The binder covers a patch of oxidized purine nucleoside triphosphate hydrolase made of one face of a helix and the neighboring strands and loops, where nonpolar side chains lie among charged and polar ones. It is an antibody Fv, and its VH and VL chains, like the target, are numbered sequentially. All structures and binding effects described here are computed rather than measured.

Target sequence: MNIKEYELRLVEPPRQVTITLLLRDHEILLAMKKRGFGSGKWNGVGGKAGQNETVLEAAVRETQEEICVVPKDLQHVGLITFYHPYSHDGQGFNQQVSVYLSRDWQGEPQETEEMRPQWFDLDAIPYHVMWWDDEIWLPLVLSGKKVLAAFMFDENEKIIDQIVEPVVDLN

Starting design: VH: QVQLVQSGAEVKKPGASVKVSCKASGYTSTLYFINWVRQAPGQGLEWMGDIIIFLGTTQYDKKFQGRVTMTRDTSISTAYMELSRLRSDDTAVYYCARENITGDGPTGMDVWGQGTTVTVSS VL: DIQMTQSPSFLSASVGDRVTITCRASQGVSNYLAWYQQKPEKAPKRLIYAASNLASGVPSRFSGSGSGTEFTLTISSLQPEDFATYYCQQYKGSTYTFGQGTKLEIK

Structure prediction before any mutation:
């Protein structure tokens, strides 16, 4: 079963998740999660959208909570869906990540109990200590493209299918 | 349509305080800033500070730090600006202006209130 | 603070003229620059945002250009209703500043 076939069988929307990436000059801000799932990897800041908020509201809230800044200039540049057709949690385990770039914000990025931010040169992004999919879509986004993508995993979290498309708009 | 409606004109004595309100209508999102901008008679526009409605956090221009307080009440879609220890050169029209947060880049101040005249005289 | 300097401070022109107002920032503001029109005893109205984007409902004779430190507002064919004071404003970061204004007289 491939992604397109699996999508025809969806009866439940994926969990909505955000990632916000701050950009300046030739640098990108990544943050290290200090505990729990994903600790030890660099990522954008973000998290799950709550029941009583939009995805954009979640992106703003998570950025303030995790690194103490309020993004003012958010651009939606990626919509990345992660499918887990063999998950014991069913279709509710699927996730859809909205990726935002921000080039202007209030405040200065600061370390919190959950996250340690650090600026990286765009020529020295530490892909080897990031999630493996980041080196597939992040370079496209940084080149100025918008990306629509999906990745499908087997029961061992190994990729069994992917679709990655540069697009004009994410609608 | 989105509108900002401000409280009416005020006449104050030096040393007093003034609190101007700014009510948003026709808008249900809280993802915006309210900027406060004043204009003395015959003068240009002067930014005083802002408040993000969603989070309630504020930033003030250093000229007004210590004298200005910006607050909001999301239950009635209203922002407030209070200026204390008034002096005659605080006589101005005070505007509130919305700066929207969108997924499509920066907007500037897209909606302005009608202005509130504050006169400080003995 | 980023200082915004407009030129000229006063401008007199005839209906149909092409008018140009410049704005210089003391530091780079990228494209975080807006232009506002203010008529006597009225609130300002946004004309241009993000340096070059025309606001909804603004006539196409208005245009903005520039980035970084130098910006221009152009009115391609001046109309009688364009009598007003024009302000540039930077909105990069945490402290905003306006230019001193340009008063445009039609005559």
């Amino acid at each position: 079963m491939n992604i397109k076939e699996y999508e025809l069988r969806l009866v439940e929307p994926p969990r909505q998740v955000t990632i916000t990436l701050l950009l300046r000059d030739h640098e990108i801000l990544l943050a290290m999660k200090k505990r729990g799932f994903g600790s030890g990897k660099w990522n954008g800041v973000g998290g799950k959208a709550g029941q009583n908020e939009t995805v954009l509201e979640a992106a703003v809230r998570e950025t303030q909570e995790e690194i103490c800044v309020v993004p003012k200039d958010l651009q939606h540049v990626g919509l990345i869906t992660f499918y887990h057709p063999y998950s014991h949690d069913g279709q509710g385990f699927n996730q859809q990540v909205s990726v935002y770039l921000s080039r202007d914000w209030q405040g200065e990025p600061q370390e919190t109990e959950e996250m340690r931010p650090q600026w990286f040169d765009l020529d020295a992004i530490p892909y080897h200590v990031m999630w493996w999919d980041d080196e597939i879509w992040l370079p496209l986004v940084l080149s100025g493209k918008k990306v629509l993508a999906a990745f499908m995993f087997d029961e061992n979290e190994k990729i069994i299918d992917q679709i990655v498309e540069p697009v004009v708009d994410l609608n | 349509q989105v509108q900002l409606v401000q409280s009416g004109a005020e006449v104050k004595k030096p040393g007093a305080s003034v609190k101007v309100s700014c009510k948003a209508s026709g808008y249900t999102s809280t993802l915006y800033f309210i900027n406060w901008v004043r204009q003395a008679p015959g003068q240009g526009l002067e930014w005083m500070g802002d408040i993000i409605i969603f989070l309630g956090t504020t930033q003030y221009d250093k000229k007004f730090q210590g004298r200005v307080t910006m607050t909001r009440d999301t239950s009635i879609s209203t922002a407030y600006m209070e200026l204390s220890r008034l002096r005659s050169d605080d006589t101005a029209v005070y505007y509130c202006a919305r700066e929207n947060i969108t997924g499509d880049g920066p907007t500037g101040m897209d909606v302005w209130g009608q202005g509130t005249t504050v006169t400080v005289s003995s | 603070d980023i200082q915004m300097t407009q030129s000229p401070s006063f401008l007199s022109a005839s209906v149909g003229d092409r008018v140009t107002i410049t704005c210089r920032a003391s530091q780079g503001v990228s494209n975080y620059l807006a232009w506002y029109q203010q008529k006597p005893e009225k609130a300002p109205k946004r004309l241009i945002y993000a340096a070059s984007n025309l606001a909804s409902g603004v006539p196409s004779r208005f245009s903005g250009s520039g980035s970084g430190t130098e910006f221009t507002l152009t009115i391609s064919s001046l109309q009688p209703e364009d009598f007003a004071t024009y302000y540039c404003q930077q909105y990069k970061g945490s402290t905003y500043t306006f230019g001193q204004g340009t008063k445009l007289e039609i005559k």

Each trial makes one mutation in the baseline, the best design up to that point.

## Trial 1: VH 101

Problem: What happens on changing VH isoleucine 101 to threonine, in CDR-H3?

Solution: The mutation is predicted to weaken binding greatly. VH Ile101 lightly touches the target's Leu56, Val60, Pro71 and Leu74, while the threonine variant cannot be placed reliably. These neighbors are all nonpolar, so a smaller, polar side chain probably suits them poorly. Isoleucine stays.

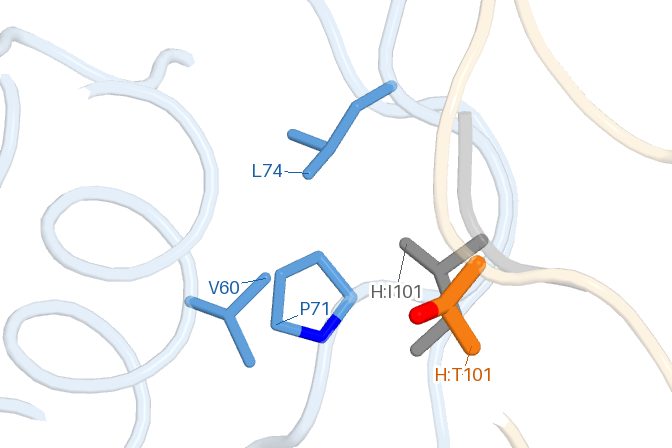
VH isoleucine 101 (gray) to threonine (orange), overlaid on the baseline pose, with target Val60, Pro71 and Leu74 in blue. Dashes in these pictures mark polar contacts in a single prediction; some don't hold up in repeat predictions, and the text doesn't count them.

## Trial 2: VH 31

Problem: How does VH leucine 31 to lysine, in CDR-H1, fare?

Solution: It ranks far lower and is dropped. VH Leu31 rests against Leu56, Glu57 and Val60 on the target helix, and with lysine no dependable complex emerges. Despite the nearby glutamate, the likely cost is putting a charge against two hydrophobic side chains.

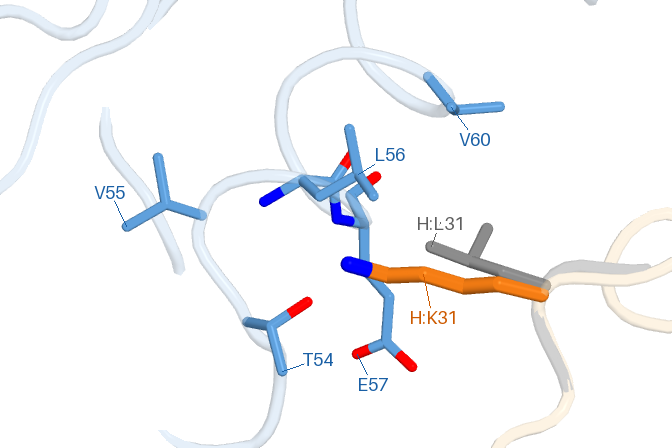
VH leucine 31 to lysine, overlaid on the baseline pose near target Leu56, Glu57 and Val60.

## Trial 3: VL 93

Problem: What follows from VL glycine 93 to threonine, in CDR-L3?

Solution: The variant comes out far behind in the prediction. The backbone of VL Gly93 hydrogen-bonds to target Lys72 and Asp104, whereas threonine leaves the binder's placement uncertain. The loop may need glycine's small size or backbone freedom to make those bonds. The baseline is unchanged.

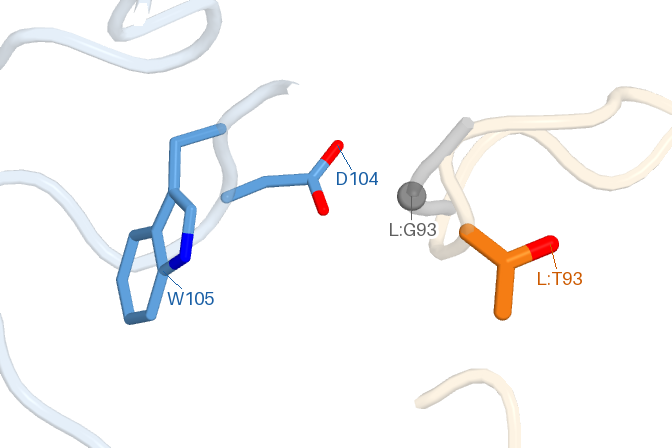
VL glycine 93 to threonine, overlaid on the baseline pose beside target Asp104 and Trp105.

## Trial 4: VL 92

Problem: What about VL lysine 92 to tyrosine, in the same loop?

Solution: This is predicted to impair binding severely, so lysine remains. VL Lys92 only grazes target Arg103 and Asp104, and the tyrosine variant has no trustworthy pose. Losing a positive charge near the aspartate may matter, but such light contacts do not explain so large an effect.

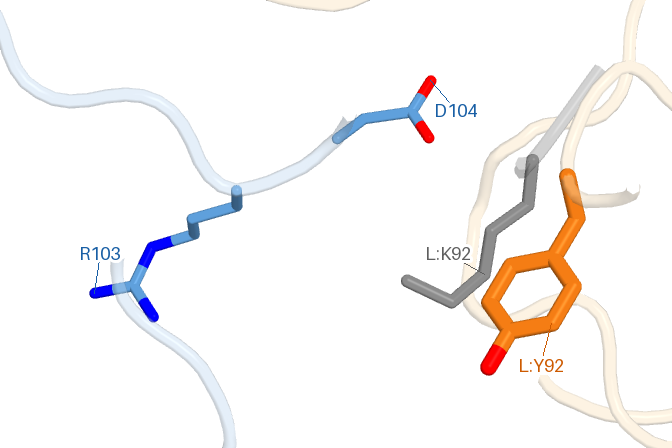
VL lysine 92 to tyrosine, with target Arg103 and Asp104.

## Trial 5: VH 54

Problem: What does VH phenylalanine 54 to tyrosine do in CDR-H2?

Solution: It is predicted to strengthen binding greatly and enters the baseline. VH Phe54 lies against target Glu57 and Arg61. Tyrosine keeps the Glu57 contact, gives up the packing against Arg61 and hydrogen-bonds to target Glu53. Elsewhere, VL Ser94 gains a hydrogen bond to the backbone of target Gly107. The added hydroxyl plausibly anchors a ring that already fits along the helix.

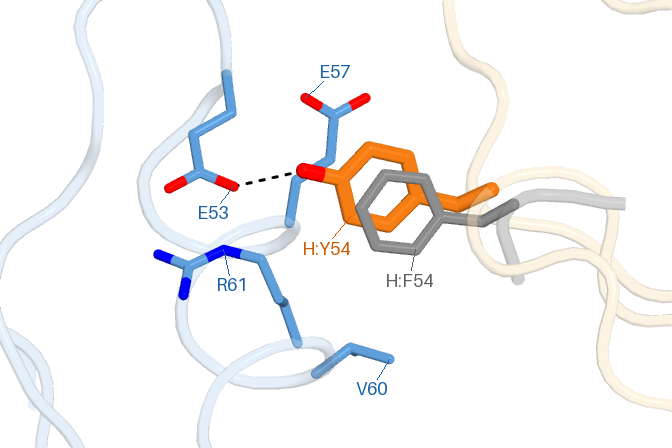
VH phenylalanine 54 to tyrosine, with target Glu53, Glu57, Val60 and Arg61.

## Trial 6: VH 54

Problem: How does VH tyrosine 54 to asparagine compare?

Solution: Asparagine ranks far lower, and tyrosine is retained. The bond to target Glu53 and the packing against Glu57 vanish, leaving VH Asn54 without a stable partner. The binder also moves, and VH Leu55 loses target Val70. A short polar side chain apparently cannot replace the ring's reach and surface.

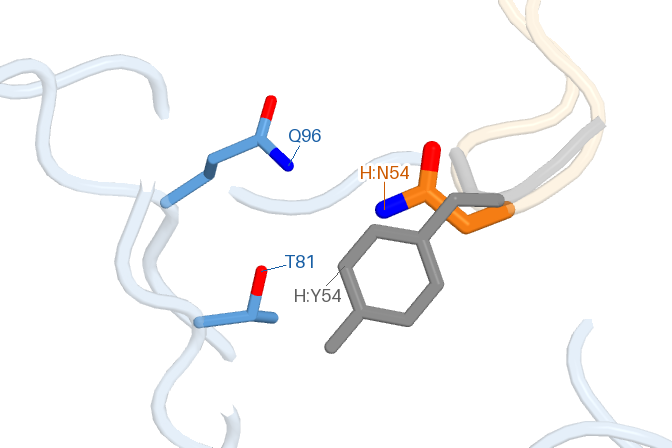
VH tyrosine 54 to asparagine, with the baseline binder overlaid on the variant's pose near target Thr81 and Gln96.

## Trial 7: VH 103

Problem: What is the effect of VH glycine 103 to aspartate, in CDR-H3?

Solution: The mutation is predicted to improve binding and is carried forward. VH Gly103 shares a backbone-to-backbone hydrogen bond with target His76. Aspartate trades this for faint contacts with target Leu56, Leu74, Gln75, His76 and Tyr100, while VH Leu55 comes off target Val70. These contacts do not account for the gain.

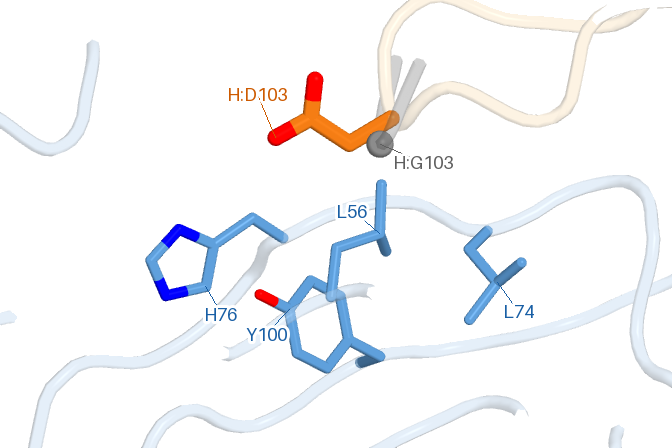
VH glycine 103 to aspartate, with target Leu56, Leu74, His76 and Tyr100.

## Trial 8: VH 102

Problem: What does the adjacent mutation, VH threonine 102 to aspartate, bring?

Solution: It comes out behind in the prediction and is set aside. VH Thr102 brushes target Leu56, Lys72 and Leu74, and aspartate brushes only the two leucines. A more polar group without threonine's methyl may be less suited to these hydrophobic neighbors.

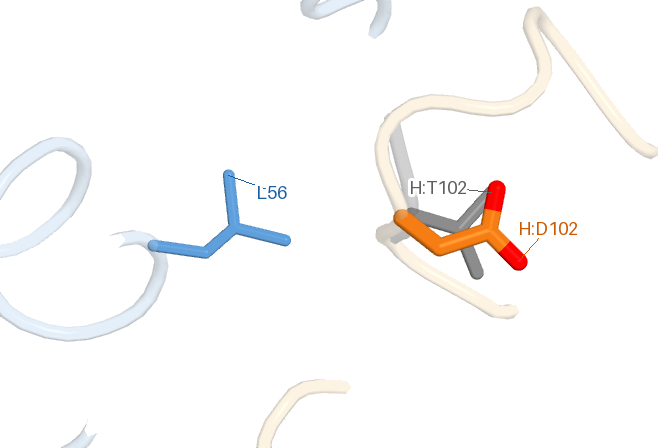
VH threonine 102 to aspartate, beside target Leu56.

## Trial 9: VL 93

Problem: How does the design respond to VL glycine 93 to arginine?

Solution: Arginine is predicted to diminish binding sharply. Glycine's backbone bonds to target Lys72 and Asp104 give way to a glancing contact with Asp104. VL Tyr91 and VL Ser94 lose their hydrogen bonds to target Lys72 and Gly107, respectively, and VH Phe33 parts from target Gln106. A new salt bridge between VH Asp50 and target Lys72 does not compensate. A side chain here seems to disturb the surrounding loop, and glycine stays.

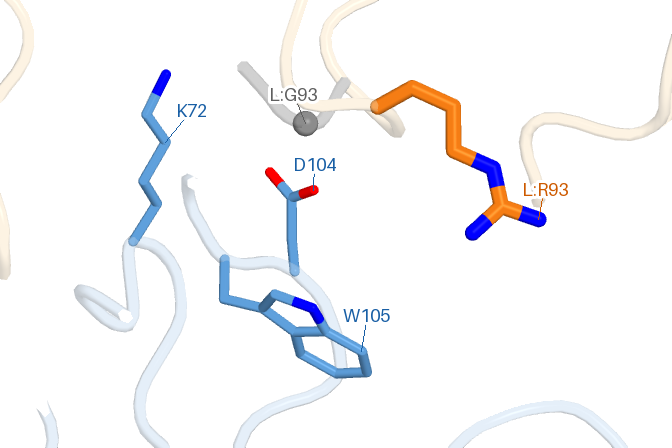
VL glycine 93 to arginine, with target Lys72, Asp104 and Trp105.

## Trial 10: VH 54

Problem: What comes of VH tyrosine 54 to arginine?

Solution: The variant ranks far lower, leaving the baseline as it is. Where tyrosine hydrogen-bonds to target Glu53, arginine forms salt bridges with both Glu53 and Glu57 and still lies against the latter. The contacts alone do not explain the drop. Exposed salt bridges often yield little because water competes for the charges, and the rigid ring with its hydroxyl may fit better.

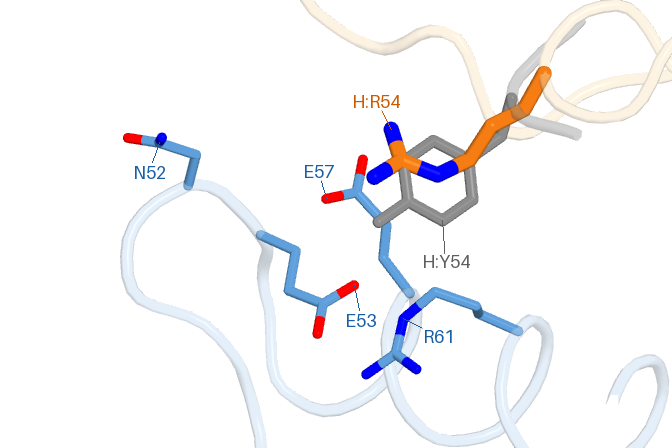
VH tyrosine 54 to arginine, with target Asn52, Glu53, Glu57 and Arg61.

## Trial 11: VH 102

Problem: Where does VH threonine 102 to asparagine land?

Solution: It is predicted to weaken binding, so threonine is kept. Like aspartate, asparagine stays loosely in touch with target Leu56 and Leu74 but not Lys72. Since the neutral and charged replacements both fall behind, threonine's branched shape or methyl group is a likelier explanation than charge alone.

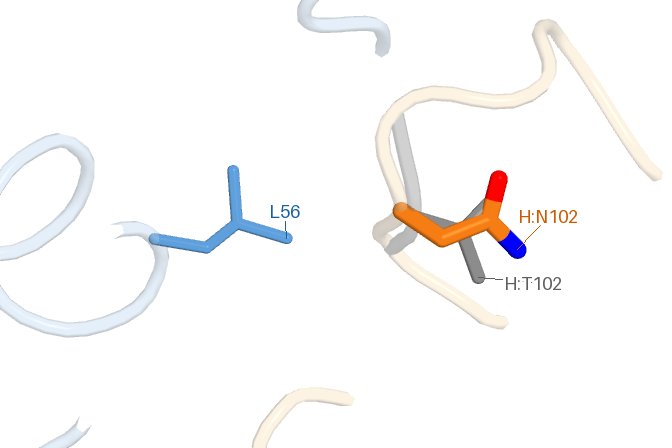
VH threonine 102 to asparagine, beside target Leu56.

## Trial 12: VL 93

Problem: What happens with VL glycine 93 to aspartate?

Solution: The prediction puts it far behind, and it is not adopted. Glycine's bonds to target Lys72 and Asp104 shrink to a slight touch on Asp104, and VL Tyr91 and VL Ser94 again lose their hydrogen bonds. New packing of VH Asp103 against target Leu56, and of VL Tyr96 against target Lys72, is not enough. With neutral, positive and negative replacements all ranking far lower, the position appears to need glycine itself.

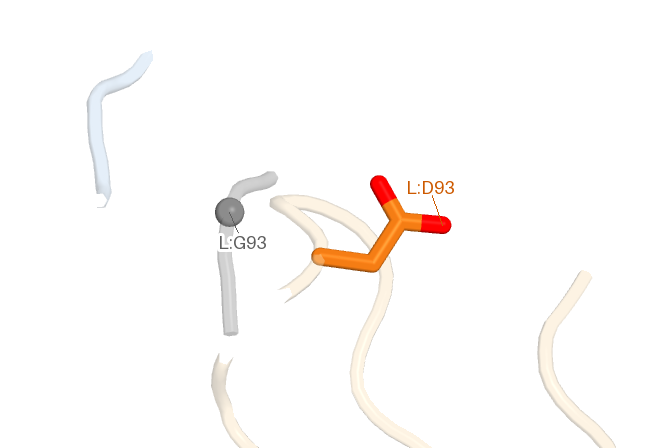
VL glycine 93 to aspartate, with the baseline binder overlaid on the variant's pose and no target residue near enough to draw.

## Trial 13: VH 52

Problem: What does VH isoleucine 52 to leucine do in CDR-H2?

Solution: Leucine is predicted to boost binding and joins the baseline. VH Ile52 only skims target Val60 and Val70, whereas leucine settles against Val70. Nearby, VH Tyr54 gains packing against target Glu53, and VH Leu55 against target Val60. The two side chains are the same size, so moving the branch point outward probably gives a closer fit.

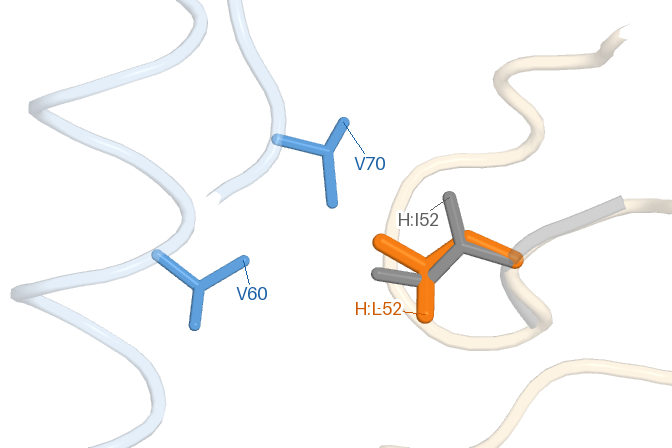
VH isoleucine 52 to leucine, with target Val60 and Val70.

## Trial 14: VH 50

Problem: How does VH aspartate 50 to serine, also in CDR-H2, fare?

Solution: It ranks about level with the baseline, which keeps aspartate. Both residues hydrogen-bond to target Gln106, suggesting that a small polar group serves here with or without a charge.

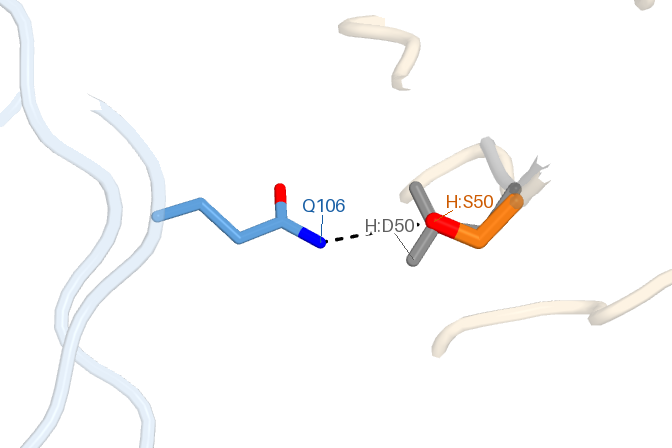
VH aspartate 50 to serine, beside target Gln106.

## Trial 15: VH 55

Problem: What follows from VH leucine 55 to isoleucine, in the same loop?

Solution: Predicted binding is essentially unchanged, and leucine remains. Either side chain sits against Val60, Arg61 and Gln64 of the target helix. This spot seems less sensitive to branching than VH position 52.

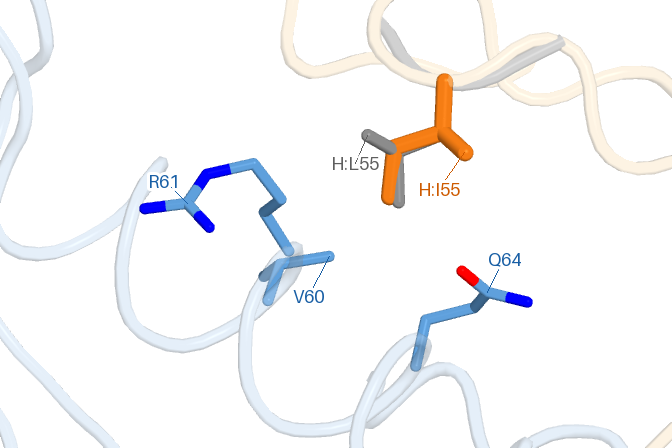
VH leucine 55 to isoleucine, with target Val60, Arg61 and Gln64.

## Trial 16: VL 32

Problem: What is the effect of VL tyrosine 32 to arginine, in CDR-L1?

Solution: The two come out about even in the prediction, so tyrosine stays. VL Tyr32 hydrogen-bonds to target Asp73 and lies against Asp73 and Asp104. Arginine leaves Asp73 but keeps the Asp104 contact and adds a salt bridge there. VH Thr30 gains a hydrogen bond to target Glu57, VH Ile101 meets target Lys72, and VH Thr102 pairs its backbone with that of target Leu74, while VH Leu52 loses target Val70. The gains and losses may simply cancel.

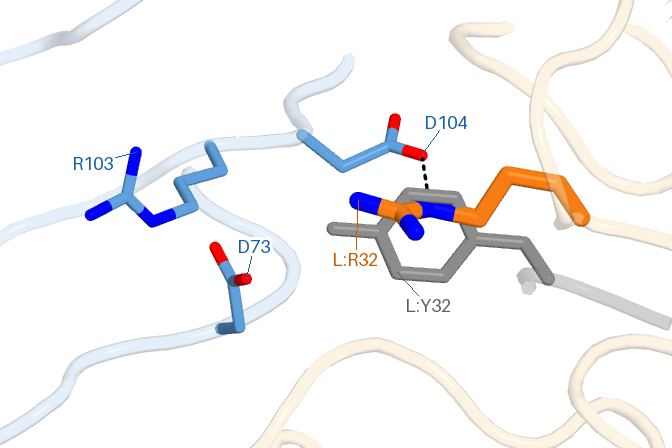
VL tyrosine 32 to arginine, with target Asp73, Arg103 and Asp104.

## The best design

The design from trial 13 is the best overall and ranks far higher than the start, with a confidently predicted interface. It carries three VH mutations: isoleucine 52 to leucine, phenylalanine 54 to tyrosine and glycine 103 to aspartate.

Final design: VH: QVQLVQSGAEVKKPGASVKVSCKASGYTSTLYFINWVRQAPGQGLEWMGDILIYLGTTQYDKKFQGRVTMTRDTSISTAYMELSRLRSDDTAVYYCARENITDDGPTGMDVWGQGTTVTVSS VL: DIQMTQSPSFLSASVGDRVTITCRASQGVSNYLAWYQQKPEKAPKRLIYAASNLASGVPSRFSGSGSGTEFTLTISSLQPEDFATYYCQQYKGSTYTFGQGTKLEIK

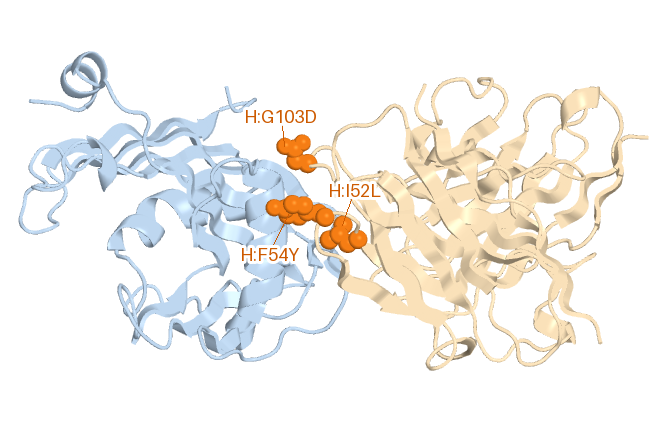
The final complex, with the target pale blue, the binder pale orange and the side chains that differ from the start as orange spheres.

## What this target wants

Over the target's Leu56, Val60 and Val70, the predictions favor aliphatic side chains: VH Leu31, VH Leu52, VH Ile101 and either leucine or isoleucine at VH 55. Beside target Glu53 and Glu57, they favor tyrosine at VH 54, which offers both a ring and a hydrogen bond. In CDR-H3 they prefer threonine at VH 102 and, for unclear reasons, aspartate over glycine at VH 103.

Around target Lys72, Asp73, Asp104 and Gly107, the modelled interface rests on hydrogen bonds from VL Tyr32, Tyr91, Gly93, Ser94 and Tyr96, while VH Phe33, Asp50 and Gln59 meet target Gln106. Serine at VH 50 and arginine at VL 32 are tolerated.

The predictions argue against adding a side chain at VL 93, placing tyrosine at VL 92, putting polar or charged residues at VH 31 or VH 101, and using aspartate or asparagine at VH 102. They also disfavor trading VH Tyr54 for a shorter or charged residue, even one that forms salt bridges.